Substitutions in a minibinder against a STAS/SEC14 domain-containing protein

The target is a STAS/SEC14 domain-containing protein from Paenibacillus.

Target sequence: MSAYTINYDEQRNLIIVVAERLDENAAAAYIKDFEEILKKVKPGFSGITDVRKAKSVLSQEVVALLSPTMQLAINRGLRMDKKWVYLSDSPIFTMQLNRMFRNQVEYKETYEEAYTYFVS

Starting binder: SPLTEDQKVAILRAALPEFDAEFEAWAKKKGVGPADIAAARRKNFHEFVRAEYGVDIPEAELETLRKRVLS

Co-folded model of the target and the binder:
């Protein structure tokens, strides 16, 4: 079972991340994969990150490693009329994400809610 | 090295306002009932302190400190 998956849905121009465990090693590997996927996207792309299966929240070291990733997406043409969506069941993840990304992220409970949000 | 009691109290005073606001919003959204909210608060506060402050104060001790700070 991998610590995370990251895929690009070309038809929706959408990056989908599922994260179960992001220790420091997994976060470093994730960042490399994220940079590679950003080479494939078209301008105006969207993102969903699903952390509902995560067994623990992020360490402060991992928060620091991941904090620059939103700017990388913005530099590559992330759509600006809707936000990156997080699916989370944890108040602590929400606090961490708000600190890392402030008002740049949106919270939904399901993939269906995220898809509705992107087309609304 | 072990934290002093004053250091633990300082952590609690800093952590509680931020945690409580986020936890109460989350609990309302999830529909956490009155019978379950105290246990959910203790579990999530323990995880919050460990993640945000890098210290592992036992859950029971955190609850004692919380009651003391709120009194």
């Amino acid at each position: 079972m991998s610590a995370y998956t990251i895929n690009y849905d070309e038809q929706r121009n959408l990056i989908i991340v599922v994260a179960e465990r992001l220790d420091e090693n997994a976060a470093a590997a994730y960042i490399k994969d994220f940079e590679e996927i950003l080479k494939k996207v078209k301008p105006g792309f969207s993102g969903i990150t699903d952390v509902r299966k995560a067994k623990s929240v992020l360490s402060q070291e991992v928060v620091a490693l991941l904090s620059p990733t939103m700017q990388l997406a913005i530099n590559r043409g992330l759509r600006m009329d809707k936000k990156w969506v997080y699916l989370s069941d944890s108040p602590i993840f929400t606090m961490q994400l708000n600190r890392m990304f402030r008002n740049q992220v949106e919270y939904k409970e399901t993939y269906e809610e995220a898809y509705t949000y992107f087309v609304s | 090295s072990p934290l002093t009691e004053d250091q633990k109290v300082a952590i609690l005073r800093a952590a509680l306002p931020e945690f409580d606001a986020e936890f109460e919003a989350w609990a309302k959204k999830k529909g956490v009932g009155p019978a379950d909210i105290a246990a959910a608060r203790r579990k999530n506060f323990h995880e919050f302190v460990r993640a945000e402050y890098g210290v592992d104060i036992p859950e029971a001790e955190l609850e004692t400190l919380r009651k003391r700070v709120l009194s």

All structures and binding effects here are computational predictions, not experimental measurements.

We begin by changing the binder's glutamate 22 to arginine. This first-helix glutamate rests against the target's Met95. In summary, predicted binding moves downward, and we keep the starting design. The variant cannot be placed reliably on the target, so we can only guess that a positive charge suits this spot poorly.

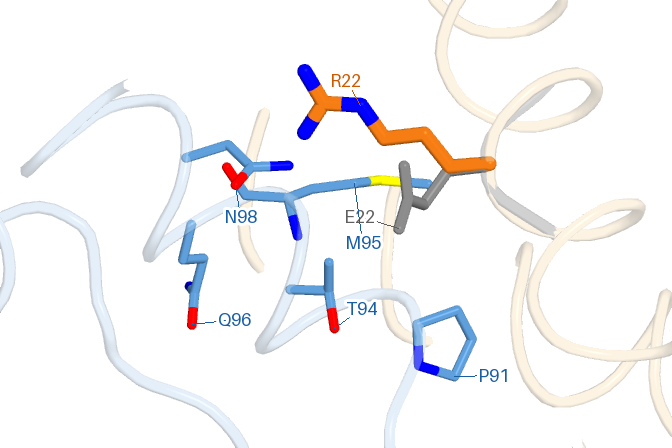
Glutamate 22 to arginine, overlaid on the earlier pose near Thr94, Met95 and Asn98, with the old side chain gray, the new one orange and target residues blue. Dashes in these pictures mark polar contacts in a single prediction; only those that persist from model to model count as bonds in the text.

Binder Val55 lies in a loop and has no lasting target contact. If we change valine 55 to threonine, the binder is predicted to bind much more strongly, and this becomes the best design so far. Thr55 only grazes target Val57 and Ser59. Elsewhere, binder Lys29 gains a salt bridge to Glu109 and Ala51 meets Gln96, while binder Glu47 loses Val57 and Glu52 loses its backbone hydrogen bond to Gln60. The benefit may come from reseating the binder, since the threonine's own contacts hardly explain it.

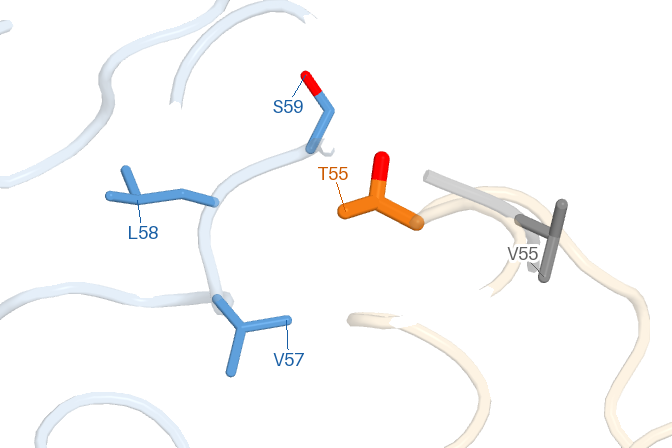
Valine 55 to threonine near target Val57 and Ser59, with the old binder overlaid on the new pose.

Next is aspartate 6 to glutamate, at a first-helix position with no steady target contact. Predicted binding holds about level, and Asp6 stays. The glutamate makes no lasting contact either, which probably explains the indifference.

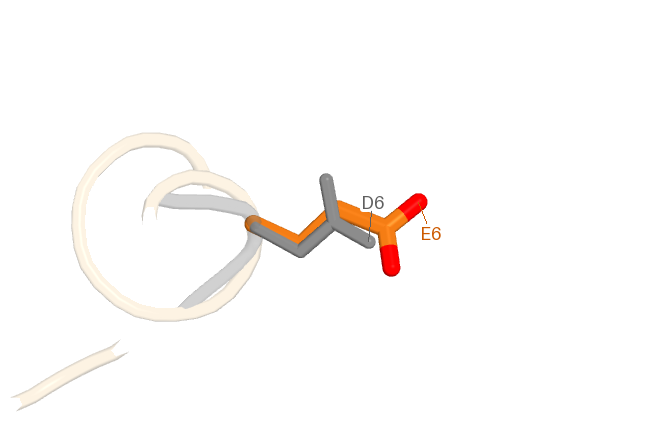
Aspartate 6 to glutamate, with no target residue near enough to draw.

Now take alanine 51 to methionine, in the binder's second helix. The alanine touches target Val57 and Gln96 and has a backbone hydrogen bond to Gln60. The predicted direction is upward, and Met51 is carried forward. It lies against Ile92, Met95 and Gln96, while binder Phe19 gains contact with Met95 and Asn44 with Ile92. A long, flexible, nonpolar side chain plausibly fills space that alanine leaves empty.

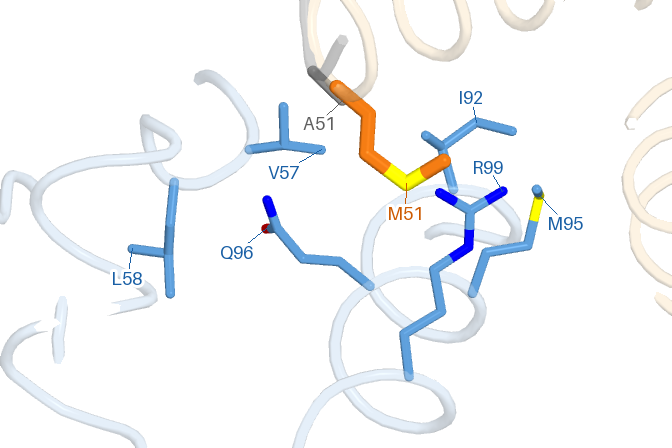
Alanine 51 to methionine among target Val57, Ile92, Met95 and Gln96.

One variant combines glutamate 18 to phenylalanine, arginine 50 to aspartate and glutamate 52 to tyrosine. Both binder glutamates form salt bridges with target Arg99, Glu18 also touches Met95, and Arg50 brushes Val57. So edited, the binder is expected to bind far less strongly, and the variant is dropped. No dependable pose emerges. Stripping Arg99 of its acidic partners is a likely cause, but we cannot divide the blame.

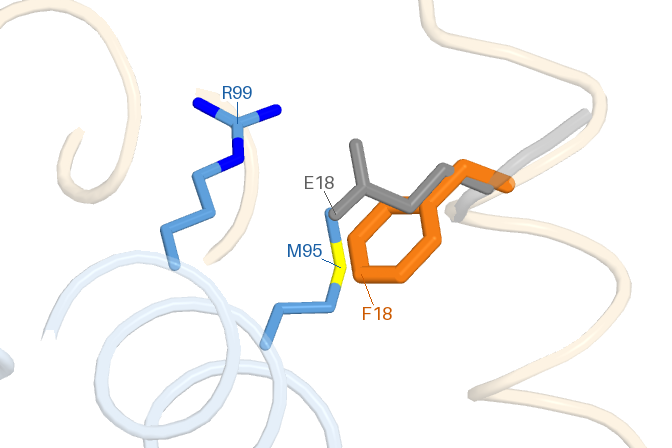
Glutamate 18 to phenylalanine, overlaid on the earlier pose beside target Met95 and Arg99.

Consider phenylalanine 19 to methionine, where the binder's ring sits against target Ile92 and Met95. Predicted binding worsens greatly, so Phe19 stays. The methionine only skims Met95, and binder Asn44 loses Pro91. This nonpolar patch seems to need the breadth and rigidity of a ring.

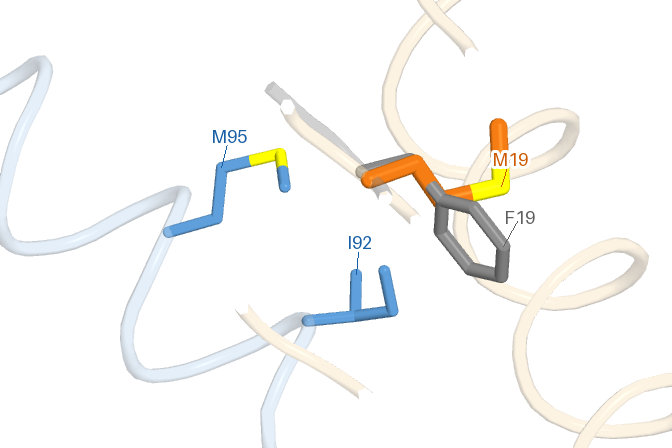
Phenylalanine 19 to methionine beside target Ile92 and Met95.

We return to the binder's Glu22, now touching target Pro91, Thr94 and Met95, and change glutamate 22 to tyrosine. The prediction moves upward, giving a new best design so far. Tyr22 covers Thr94, Met95 and Asn98 and hydrogen bonds to Asn98. Binder Glu47 gains contact with Ser56, while Phe19 loses Met95. An aromatic face probably suits this uncharged surface better than a carboxylate does.

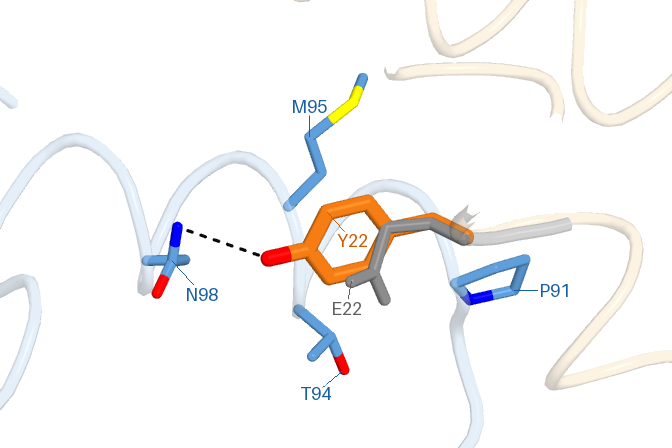
Glutamate 22 to tyrosine near target Pro91, Thr94, Met95 and Asn98.

Binder Glu47, in the second helix, touches target Ser56 and Ile92 and hydrogen bonds to Ser56 and the backbone of Val57. If we change glutamate 47 to valine, modelled binding is much weaker, and we keep the glutamate. Valine retains only Ile92. Binder Lys30 also loses its salt bridge to Asp89, and new contacts from binder Phe23 and Lys29 do not compensate. The likely problem is that valine is short and cannot hydrogen bond to the target's loop.

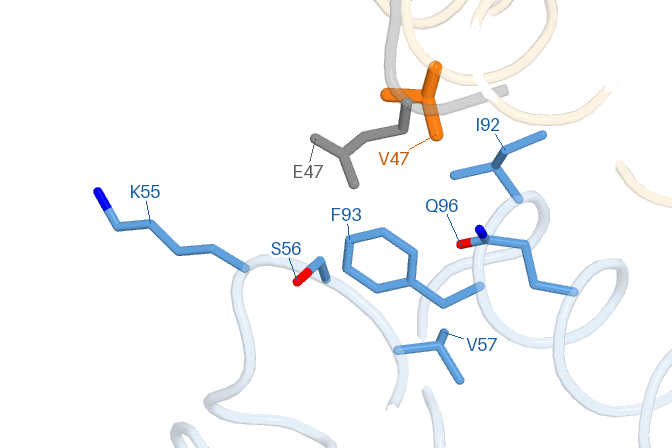
Glutamate 47 to valine near target Ser56, Val57 and Ile92.

The next variant joins tyrosine 22 to phenylalanine, glutamate 52 to methionine and leucine 62 to alanine. Binder Tyr22 has the contacts just described, Glu52 pairs with target Arg99, and Leu62, in the third helix, has no steady target contact. Predicted binding improves, and all three are carried forward. Phe22 covers the same residues without the hydrogen bond, Met52 lies along Arg99 and makes a backbone hydrogen bond to Gln60, and Ala62 stays clear of the target. Binder Glu47 trades Ser56 for closer contact with Val57. No single substitution can take the credit, but the tyrosine hydroxyl and this salt bridge appear dispensable here.

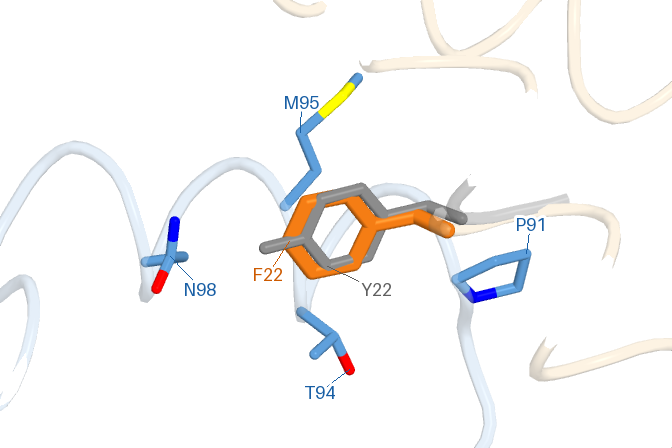
Tyrosine 22 to phenylalanine near target Thr94, Met95 and Asn98.

Now comes tryptophan 26 to phenylalanine. The binder's tryptophan rests on target Pro91 and hydrogen bonds to the backbone of Asp89. Computed binding goes sharply downward, so Trp26 stays. Phenylalanine still meets Pro91 but lacks the ring NH that donates the bond. Binder Lys30 loses its salt bridge and Asn44 loses Pro91, despite gains elsewhere, suggesting that tryptophan anchors this edge of the interface.

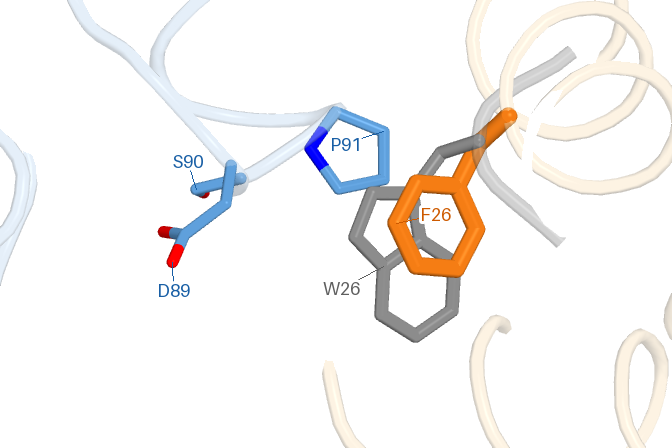
Tryptophan 26 to phenylalanine beside target Asp89 and Pro91.

Binder Glu18 touches target Met95 and pairs with Arg99. If we change glutamate 18 to phenylalanine on its own, the binder is predicted to bind far less strongly, and the substitution is discarded. The ring keeps Met95, but the salt bridge is gone, and binder Phe22, Asn44 and Glu47 each lose contact with part of the site. With methionine at 52, Glu18 is the remaining acidic partner of Arg99, which may explain its importance.

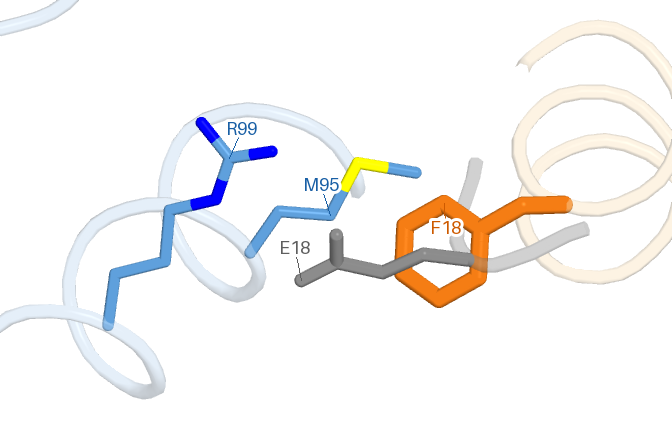
Glutamate 18 to phenylalanine beside target Met95 and Arg99.

We turn to phenylalanine 23 to tryptophan, where the binder's ring just brushes target Pro91. Predicted binding worsens markedly, and Phe23 stays. Tryptophan makes the same faint contact, while the binder's Lys30, Asn44 and Glu47 lose their hold on Asp89, Pro91 and Val57, respectively. Perhaps the larger ring displaces its neighbours, since its own target contact explains little.

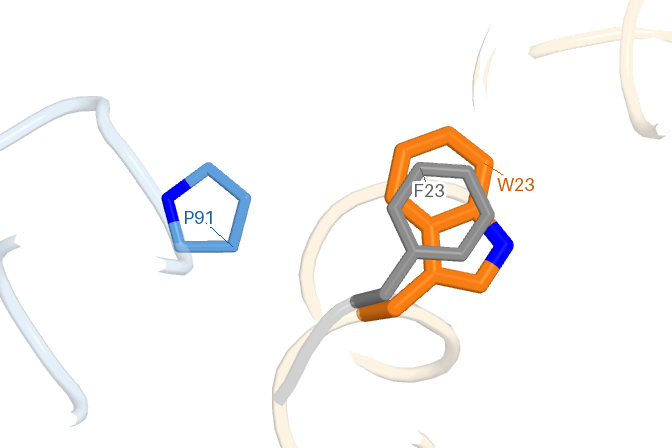
Phenylalanine 23 to tryptophan beside target Pro91.

Another variant combines phenylalanine 19 to tyrosine, tryptophan 26 to phenylalanine and lysine 29 to glutamate. These binder residues touch target Ile92, Pro91 with the Asp89 backbone, and Glu109, respectively. The predicted direction is steeply downward, and none is kept. The complex has no trustworthy pose. The substitution at 26 is already costly alone, and Glu29 would put an acid where a salt bridge to Glu109 stood, but the separate effects are unresolved.

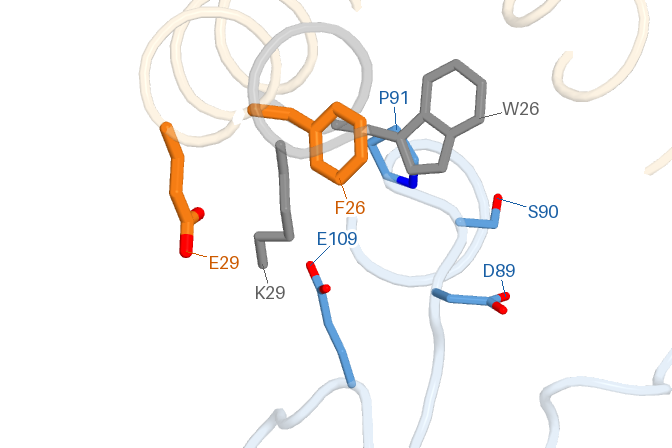
Tryptophan 26 to phenylalanine and lysine 29 to glutamate near target Asp89, Pro91 and Glu109.

Binder Met52 lies along target Arg99, with its backbone bonded to Gln60. If we change methionine 52 to arginine, binding is expected to be much weaker, so the methionine remains. The new positive charge sits close to Arg99, and binder Thr55 loses Ser59. Repulsion is the likely reason, since both glutamate and methionine are accommodated here.

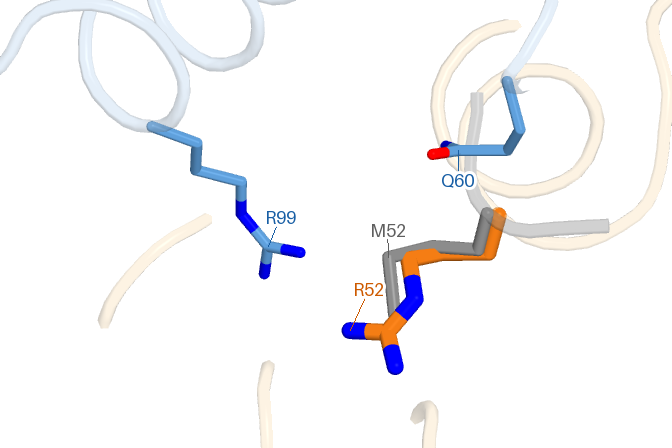
Methionine 52 to arginine near target Gln60 and Arg99.

Next is glutamate 47 to leucine. The binder's glutamate now touches target Val57 and Ile92 and still bonds to the Val57 backbone. Predicted binding worsens, and Glu47 stays. Leucine reaches Ser56 and Ile92, but that hydrogen bond disappears, as do the links from binder Trp26 and Lys30 to Asp89. Together with the valine result, this suggests that nonpolar contact cannot replace the hydrogen bond.

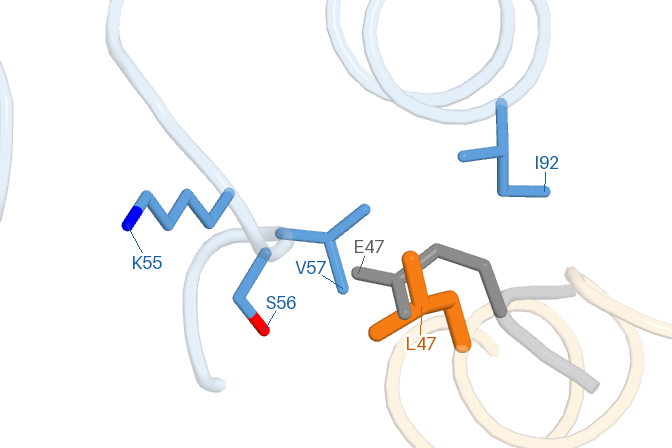
Glutamate 47 to leucine near target Ser56, Val57 and Ile92.

Changing phenylalanine 22 to glutamate restores the binder's original residue in place of the ring covering target Thr94, Met95 and Asn98. Predicted binding moves far downward, and Phe22 is retained. Glutamate touches Pro91, Thr94 and Met95 but misses Asn98. The comparison supports the inference that this surface prefers a ring to a charged side chain.

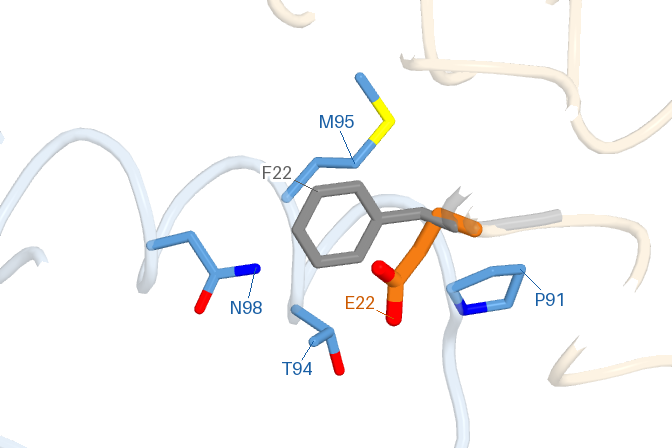
Phenylalanine 22 to glutamate near target Pro91, Thr94, Met95 and Asn98.

Binder Met51 now touches target Val57, Ile92, Met95, Gln96 and Arg99. If we change methionine 51 to leucine, the binder is predicted to bind less strongly, and we keep methionine. Leucine holds these contacts except Val57. Binder Phe19, Phe22 and Phe23 gain contacts, but Trp26 and Lys30 lose their bonds to Asp89. The shorter, branched side chain may fit only by shifting the binder.

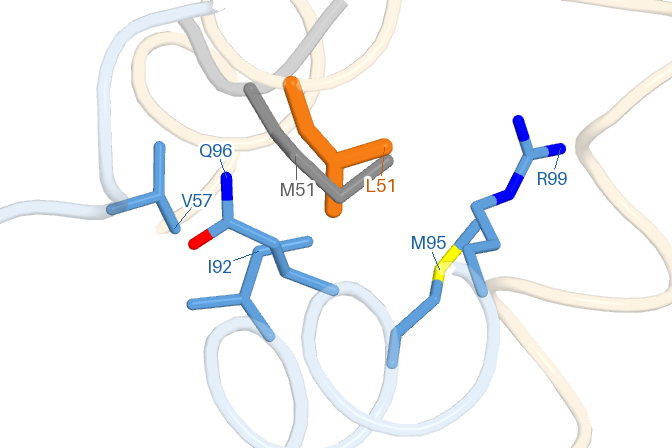
Methionine 51 to leucine among target Val57, Ile92, Met95, Gln96 and Arg99.

The best design overall carries Phe22, Met51, Met52, Thr55 and Ala62. It is predicted to bind far better than the start, and its interface is modelled with confidence.

Final binder: SPLTEDQKVAILRAALPEFDAFFEAWAKKKGVGPADIAAARRKNFHEFVRMMYGTDIPEAEAETLRKRVLS

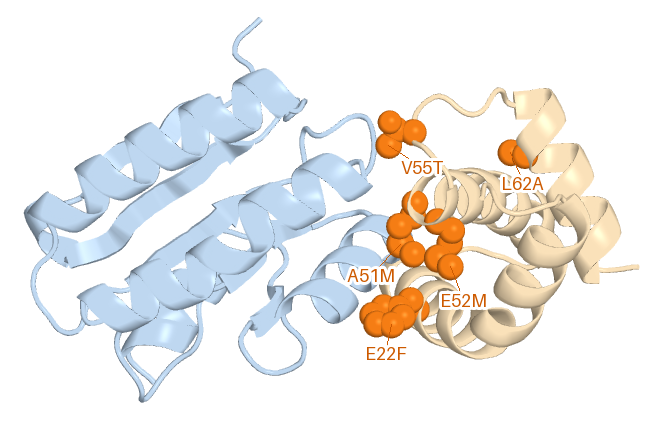
The final complex, with the target pale blue, the binder pale orange and side chains that differ from the start as orange spheres.

The predictions favor a nonpolar centre over the target's helix around Ile92 and Met95. On the binder, this means phenylalanine at 19, an aromatic ring at 22 and a long, flexible methionine at 51. Phe48 and Asn44 also touch this helix, though neither is varied.

Around that centre, the predictions favor specific polar partners: binder Glu18 for target Arg99, Trp26 for the Asp89 backbone and Pro91, and Glu47 for the Val57 backbone. Binder Lys29 and Lys30 pair with Glu109 and Asp89, but neither is tested alone. Threonine is preferred to valine at 55, and methionine is accommodated at 52. The changes to avoid, by these predictions, are a charge at 22, a positive charge at 52, extra bulk at 23, and nonpolar replacements that remove the polar bonds at 18, 26 or 47.